# A nanobody against the BRCT domain of a DNA ligase

An isoleucine on a β-strand of the target lies where the nanobody's CDR1 and CDR3 meet, offering a hydrophobic surface among charged and polar neighbours. It belongs to the BRCT domain of DNA ligase from Mycoplasma capricolum subsp. capricolum.

Target: NSDSIIANKTFVITGTLTRPREEFKTLIENNAGKISGSISKQTDYLLAGNNVGSKLEKAKKLGVIIIDEQQFFDLLKSEKG

Starting nanobody: QVQLQQSGGGLVQAGGSLRLSCAASGRFLSRADMGWFRQAPGKEREFVGGINIIDGRITYADSVRGRFTISRDDAKATVYLQMNSLKPEDTAVYYCATSYVLGYDLGEEDFDIWGQGTQVTVSS

Predicted starting complex, target first:
Amino acid sequence: NSDSIIANKTFVITGTLTRPREEFKTLIENNAGKISGSISKQTDYLLAGNNVGSKLEKAKKLGVIIIDEQQFFDLLKSEKG
Amino acid sequence: QVQLQQSGGGLVQAGGSLRLSCAASGRFLSRADMGWFRQAPGKEREFVGGINIIDGRITYADSVRGRFTISRDDAKATVYLQMNSLKPEDTAVYYCATSYVLGYDLGEEDFDIWGQGTQVTVSS
Repeated sequence: NSDSIIANKTFVITGTLTRPREEFKTLIENNAGKISGSISKQTDYLLAGNNVGSKLEKAKKLGVIIIDEQQFFDLLKSEKG
Repeated sequence: QVQLQQSGGGLVQAGGSLRLSCAASGRFLSRADMGWFRQAPGKEREFVGGINIIDGRITYADSVRGRFTISRDDAKATVYLQMNSLKPEDTAVYYCATSYVLGYDLGEEDFDIWGQGTQVTVSS
């Protein structure tokens, strides 16, 4: 869905989520978002579950926004103005 | 660590205009909530306006609605506060603020990264 706020945004998923990671990957890709295995300056959002390890601090150092599952679903419901 | 760099303030006569800038490294401000706050001498810091990413909304305090405009230049990762029709009561130190996390409110406590402040003085 190219009208989604997450269209053309790059996500990294980390930690333990309440649903399978493949479900989040599918949701992101169906809304024209992208998934990366590594955090970089090109990453827009870190979708963080529990037990996130070192990726949280790396996200802060690289200026990557951190979101939880509820915020992710709220972003999916939102449209670009 | 993300840092905010503010610029733009100064002295202006009532009725005049100023534009404040708030920039962060990378593309941070293009995807983050942000707020503009101000604090006049002897008063508490108050909300001026801000951007909420989740609902795409820009919100203004009633005291500045119609006079101030927030805009964002995504290419420069810079947010601006255009202040028109300035009044002496707009005299304050202005702060931009943002957060590593997204939220649903733009209150002072919802932000954890703050600029150092920019003085705006409006003379009568």

All structures and binding effects here come from a model's assessment of the interface; none is measured. Numbering is sequential along each chain, with no antibody scheme. Each round mutates the working design, the best nanobody so far.

## Round 1: R27K, F28Y, Y100W

The nanobody's Arg27 pairs with target Asp44 and hydrogen-bonds to the Gln42 backbone. Its Phe28 rests on target Gly63 and Ile65, and its Tyr100 on target Lys60. On this prediction, the mutations would make binding much weaker. No reliable pose emerges, and the three effects cannot be separated.

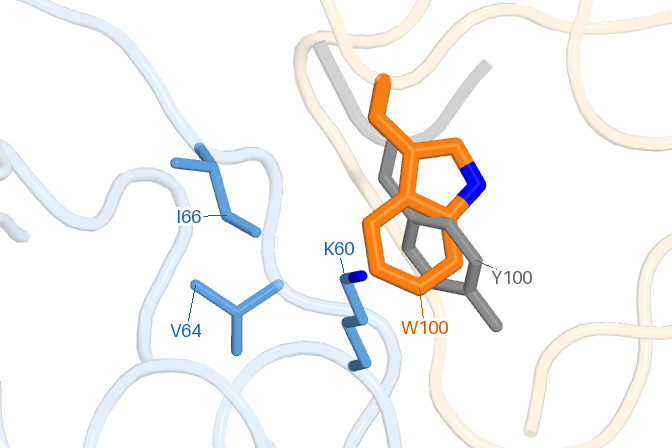
Y100W overlaid on the earlier pose, with the old side chain gray, the new one orange, and target Lys60, Val64 and Ile66 blue. These views use one predicted model apiece and draw its polar contacts as dashes; a bond that most other predictions lack is treated as absent in the text.

## Round 2: R31N, I54W, L102P

Our Arg31 also forms a salt bridge with target Asp44. Our Ile54 lies against target Gln71, Asp74 and Leu75, and our Leu102 against target Ile65, Ile67 and Leu75. In predicted binding, this set is a step backward. The pose is uncertain; proline could distort CDR3, but it is not tested alone.

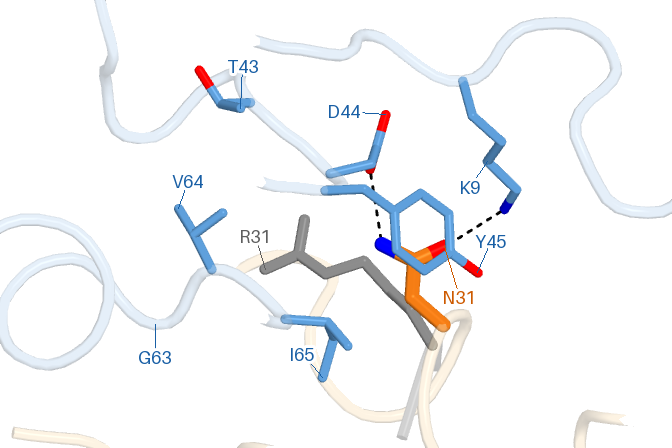
R31N near target Thr43, Asp44 and Gly63.

## Round 3: R27V

Valine replaces the arginine that reaches target Gln42 and Asp44. The variant is expected to bind far less tightly. The model cannot place it confidently, suggesting that the arginine's polar contacts matter in this version of CDR1.

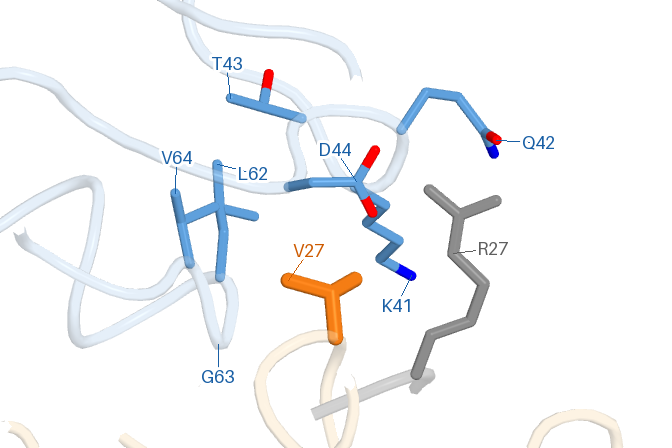
R27V overlaid on the earlier pose, near target Gln42 and Asp44.

## Round 4: R27H, D55T, L102I

Our Arg27 changes again, along with Asp55, which grazes target Ser78, and Leu102, which covers the hydrophobic patch. The prediction is weaker binding. Ile102 keeps the leucine's contacts, but His27 and Thr55 hold nothing steadily, and our Arg31 loses its bond to the target Thr43 backbone. The loosened CDR1 may be responsible.

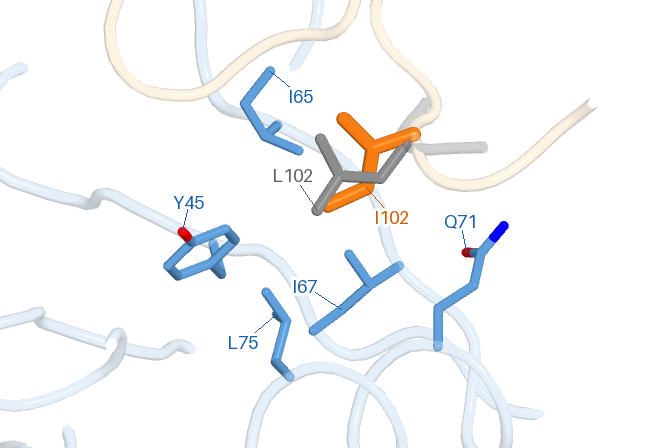
L102I against target Ile65, Ile67 and Leu75.

## Round 5: R27V, R31V, G56N

Both arginines paired with target Asp44 become valines, and our Gly56, which has no stable contact, gains a side chain. In modelled binding this is an improvement, and it becomes the working design.

Val31 nestles against target Lys9, Asp44, Tyr45 and Ile65, while Val27 only brushes the surface. Asn56 meets target Ile5 and hydrogen-bonds to the Glu79 backbone. Our Phe28 shifts to target Lys41 and Gln42, and our Gln1 gains a backbone bond with target Lys61. Since R27V alone was harmful, one or both companions presumably compensate.

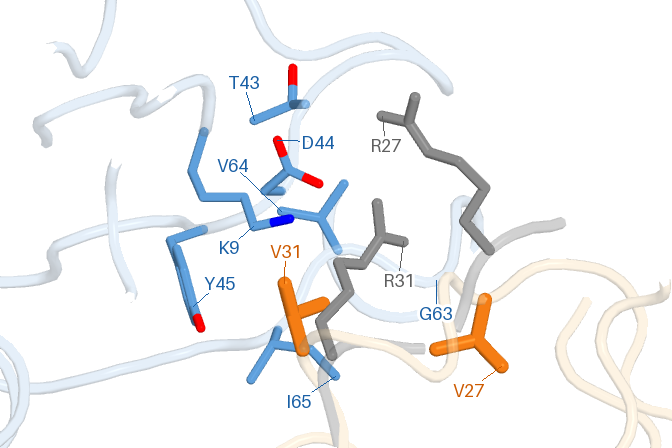
R31V and R27V near target Lys9, Asp44, Tyr45 and Ile65.

## Round 6: I54F, Y100W, Y104F

Our Ile54 and Tyr104 lie on the target helix carrying Gln71, with Tyr104 hydrogen-bonded to its Asp74, while our Tyr100 leans on target Lys60. The variant is predicted to bind much less tightly. No convincing pose remains; added bulk or the lost hydroxyl could be the cause.

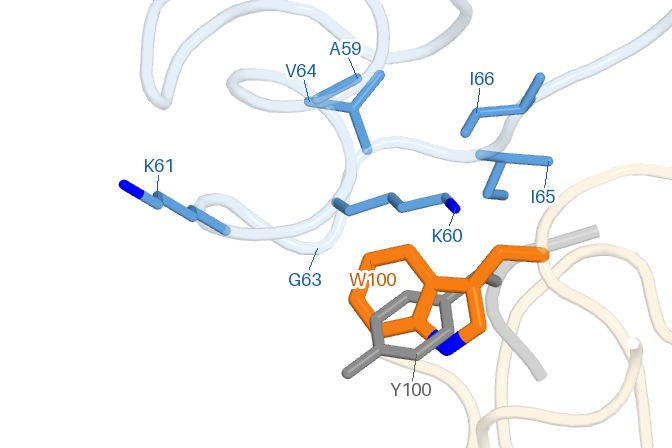
Y100W near target Lys60 and Ile66.

## Round 7: N56H

Our Asn56 touches target Ile5 and the Glu79 backbone. On this prediction, histidine would weaken binding. It keeps Ile5, reaches target Lys80 and Gly81, and bonds to the Gly81 backbone instead. Our Val27 takes over from Val31 on target Ile65. Reaching farther along the target's tail apparently does not repay these shifts.

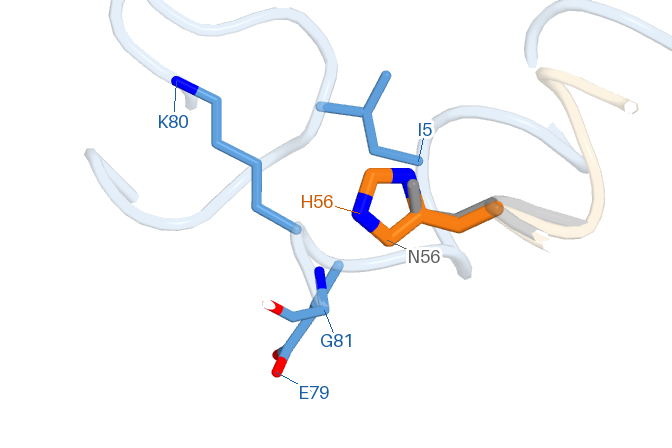
N56H near target Ile5, Glu79, Lys80 and Gly81.

## Round 8: F28L

Our Phe28 lies against target Lys41 and Gln42. In computed binding, leucine is a step backward. It only skims target Lys9 and Asp44, while our Val31 loses target Asp44 and our Asn56 loses target Ile5. The broad ring probably helps seat the loop.

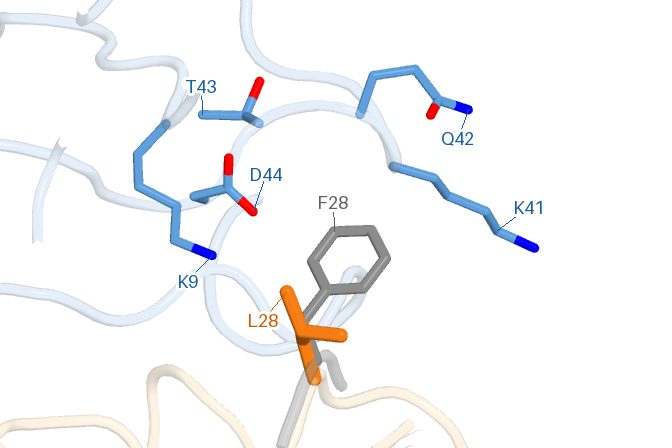
F28L near target Lys9, Lys41, Gln42 and Asp44.

## Round 9: D55Y

Our Asp55 makes only glancing contact with target Ser78. The tyrosine variant is expected to bind far more tightly, and it becomes the working design. Tyr55 likewise just grazes Ser78, so the contacts do not explain the gain. Removing a negative charge near a target segment bearing Asp74 and Glu79 is one possibility.

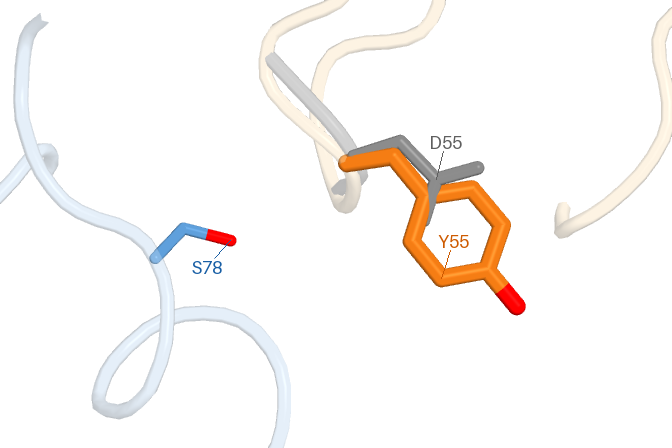
D55Y beside target Ser78.

## Round 10: L102V

Our Leu102 covers target Ile65, Ile67 and Leu75. Valine is predicted to make binding much weaker. The pose becomes unreliable. Isoleucine preserved these contacts in round 4, so valine's shorter reach is a likelier problem than its β-branching.

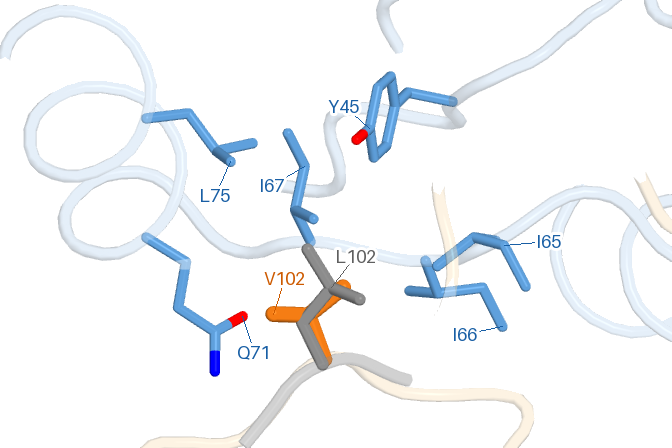
L102V near target Ile65, Ile67 and Leu75.

## Round 11: S30Y, Y100I, L102V

Our Ser30 hydrogen-bonds to target Lys9, our Tyr100 pairs backbones with target Ile66, and our Leu102 fills the hydrophobic patch. In predicted binding, the combination is a large step backward. It has no dependable pose, and because L102V alone could account for that, we learn little about the others.

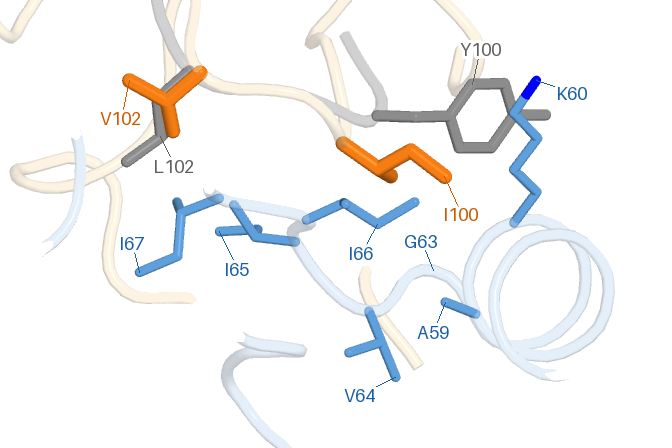
L102V and Y100I near target Lys60, Ile65, Ile66 and Ile67.

## Round 12: V27R

Our Val27, lightly touching target Gly63 and Ile65, reverts to arginine. The variant is expected to bind about as well as the working design, which keeps valine. The salt bridge to target Asp44 returns and our Phe28 regains target Gly63 and Ile65, but our Ser30 loses target Lys9 and our Val31 loses Ile65. This looks like an even trade.

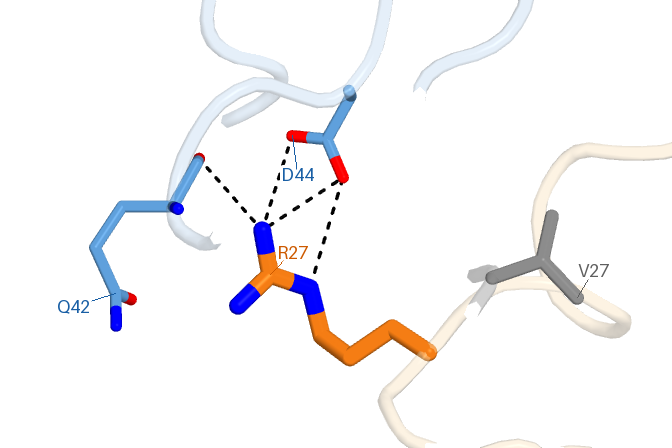
V27R near target Gln42 and Asp44, with the old binder overlaid on the new pose.

## Round 13: V27R, V31R, I54L

Both CDR1 valines near target Ile65 revert, and our Ile54, resting on target Gln71, becomes leucine. On this prediction, binding would be weaker. Both arginines pair with target Asp44, and Leu54 adds target Leu75, though our Ser30 again loses target Lys9. The contacts give no clear explanation; stripping water from two arginines may cost more than their salt bridges return.

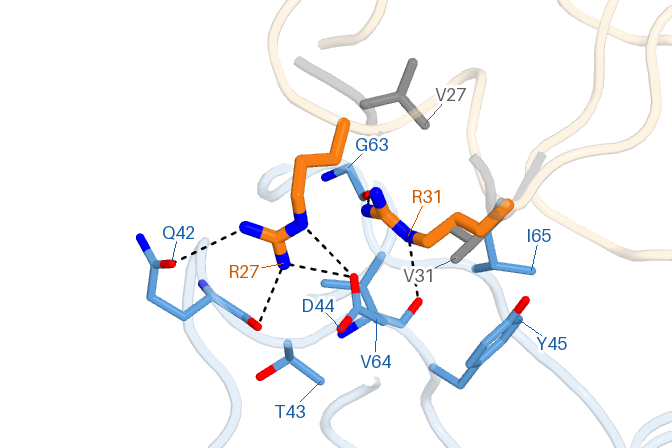
V31R and V27R around target Gln42, Asp44 and Tyr45.

## Round 14: Y55F, Y100H, Y104W

These three tyrosines respectively graze target Ser78, lean on Lys60 and hydrogen-bond to Asp74. In modelled binding, replacing them is a major setback. The placement is uncertain. Keeping rings at all three positions seems insufficient, though no single mutation can be blamed.

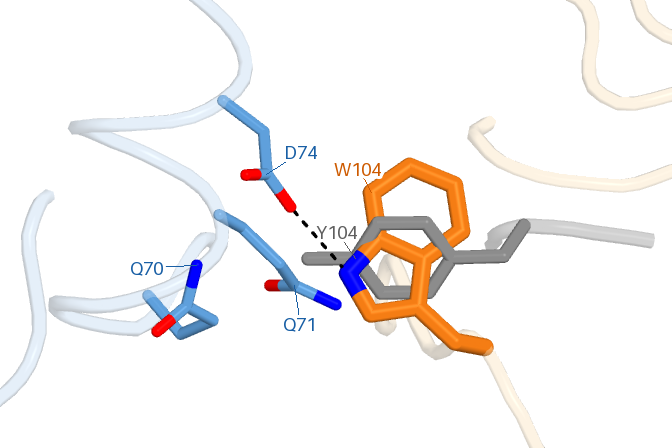
Y104W near target Gln70, Gln71 and Asp74.

## Round 15: S30R, Y55G, N56D

Our Ser30 bonds to target Lys9, our Tyr55 skims target Ser78, and our Asn56 bonds to the target Glu79 backbone. The variant is predicted to bind far less tightly. With no trustworthy pose, I can only suspect repulsion (arginine near Lys9, aspartate near Glu79) or a floppier CDR2.

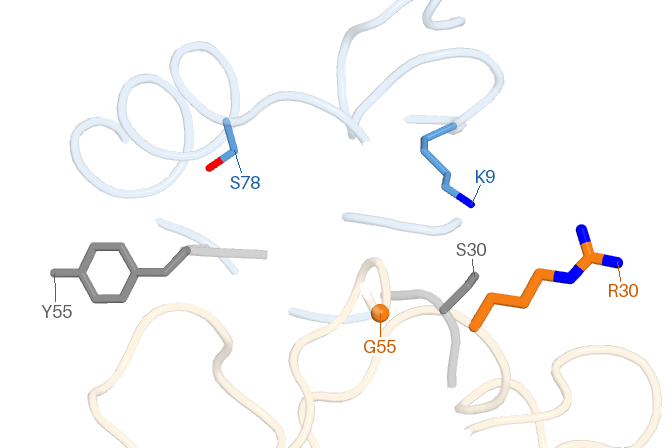
S30R and Y55G overlaid on the earlier pose, near target Lys9 and Ser78.

## Round 16: V31F

Our Val31 sits among target Lys9, Asp44, Tyr45 and Ile65. Phenylalanine is computed to make binding much weaker. The model settles on no clear pose. Flexible arginine can be accommodated here, so the ring's rigid bulk is probably the difficulty.

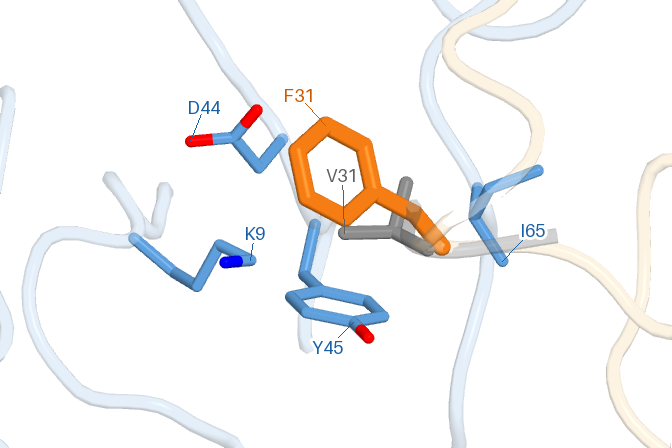
V31F among target Lys9, Asp44, Tyr45 and Ile65.

## Round 17: I53V

Our Ile53 lightly contacts target Ile5, Tyr45 and Leu75. In predicted binding, valine is a large step backward. The same faint contacts persist, leaving the loss unexplained; perhaps the extra carbon fills space or supports CDR2.

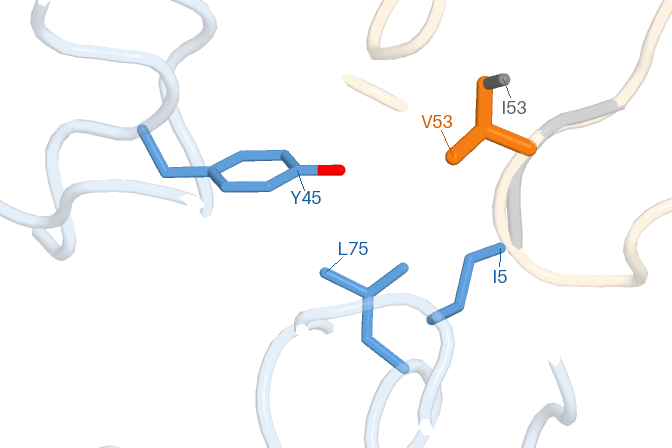
I53V near target Ile5, Tyr45 and Leu75.

## Round 18: V101T

Our Val101 just brushes target Ile65 and Ile66. The threonine variant is expected to bind more tightly, and it is carried forward. Thr101 hydrogen-bonds to target Gln71 and the Ile66 backbone, and our Ile54 gains target Asp74. Threonine keeps valine's shape while adding a hydroxyl, which probably satisfies polar groups already within reach.

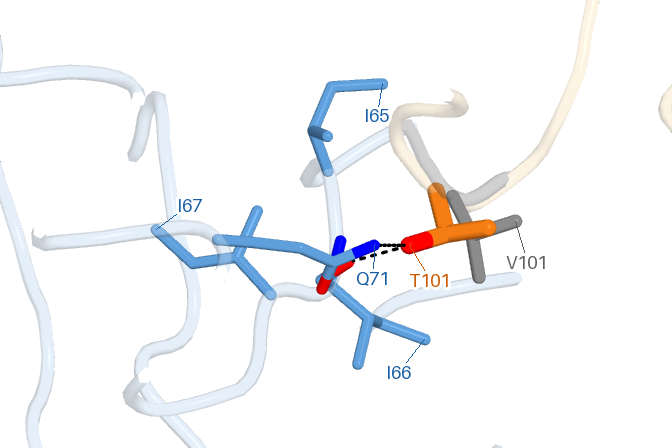
V101T near target Ile66 and Gln71.

## The design with R27V, R31V, D55Y, G56N and V101T

The best design combines rounds 5, 9 and 18. It has a confidently modelled interface and is predicted to bind far better than the starting nanobody.

Final nanobody: QVQLQQSGGGLVQAGGSLRLSCAASGVFLSVADMGWFRQAPGKEREFVGGINIIYNRITYADSVRGRFTISRDDAKATVYLQMNSLKPEDTAVYYCATSYTLGYDLGEEDFDIWGQGTQVTVSS

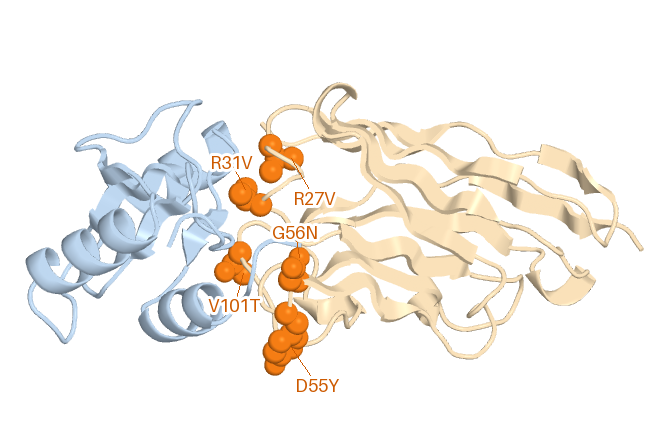
The final complex, with the target pale blue, the nanobody pale orange and the side chains that differ from the start as orange spheres.

In CDR3, the predictions favor leucine at 102 over target Ile65, Ile67 and Leu75, with a small hydroxyl-bearing residue at 101 for target Gln71 and the Ile66 backbone. They support keeping the nanobody's Tyr100, Tyr104 and Ile54, although these change only in combinations.

In CDR1, they favor compact valine at 31, an aromatic ring at 28 and, less certainly, serine at 30. With Val31 present, position 27 accepts valine or arginine, so a salt bridge to target Asp44 appears optional. In CDR2, they prefer isoleucine at 53, tyrosine over aspartate at 55, and asparagine at 56 for the target Glu79 backbone.

The clearest predicted hazards are shortening the nanobody's Leu102 or Ile53, putting a bulky ring at 31, and swapping Arg27 for valine without the accompanying changes.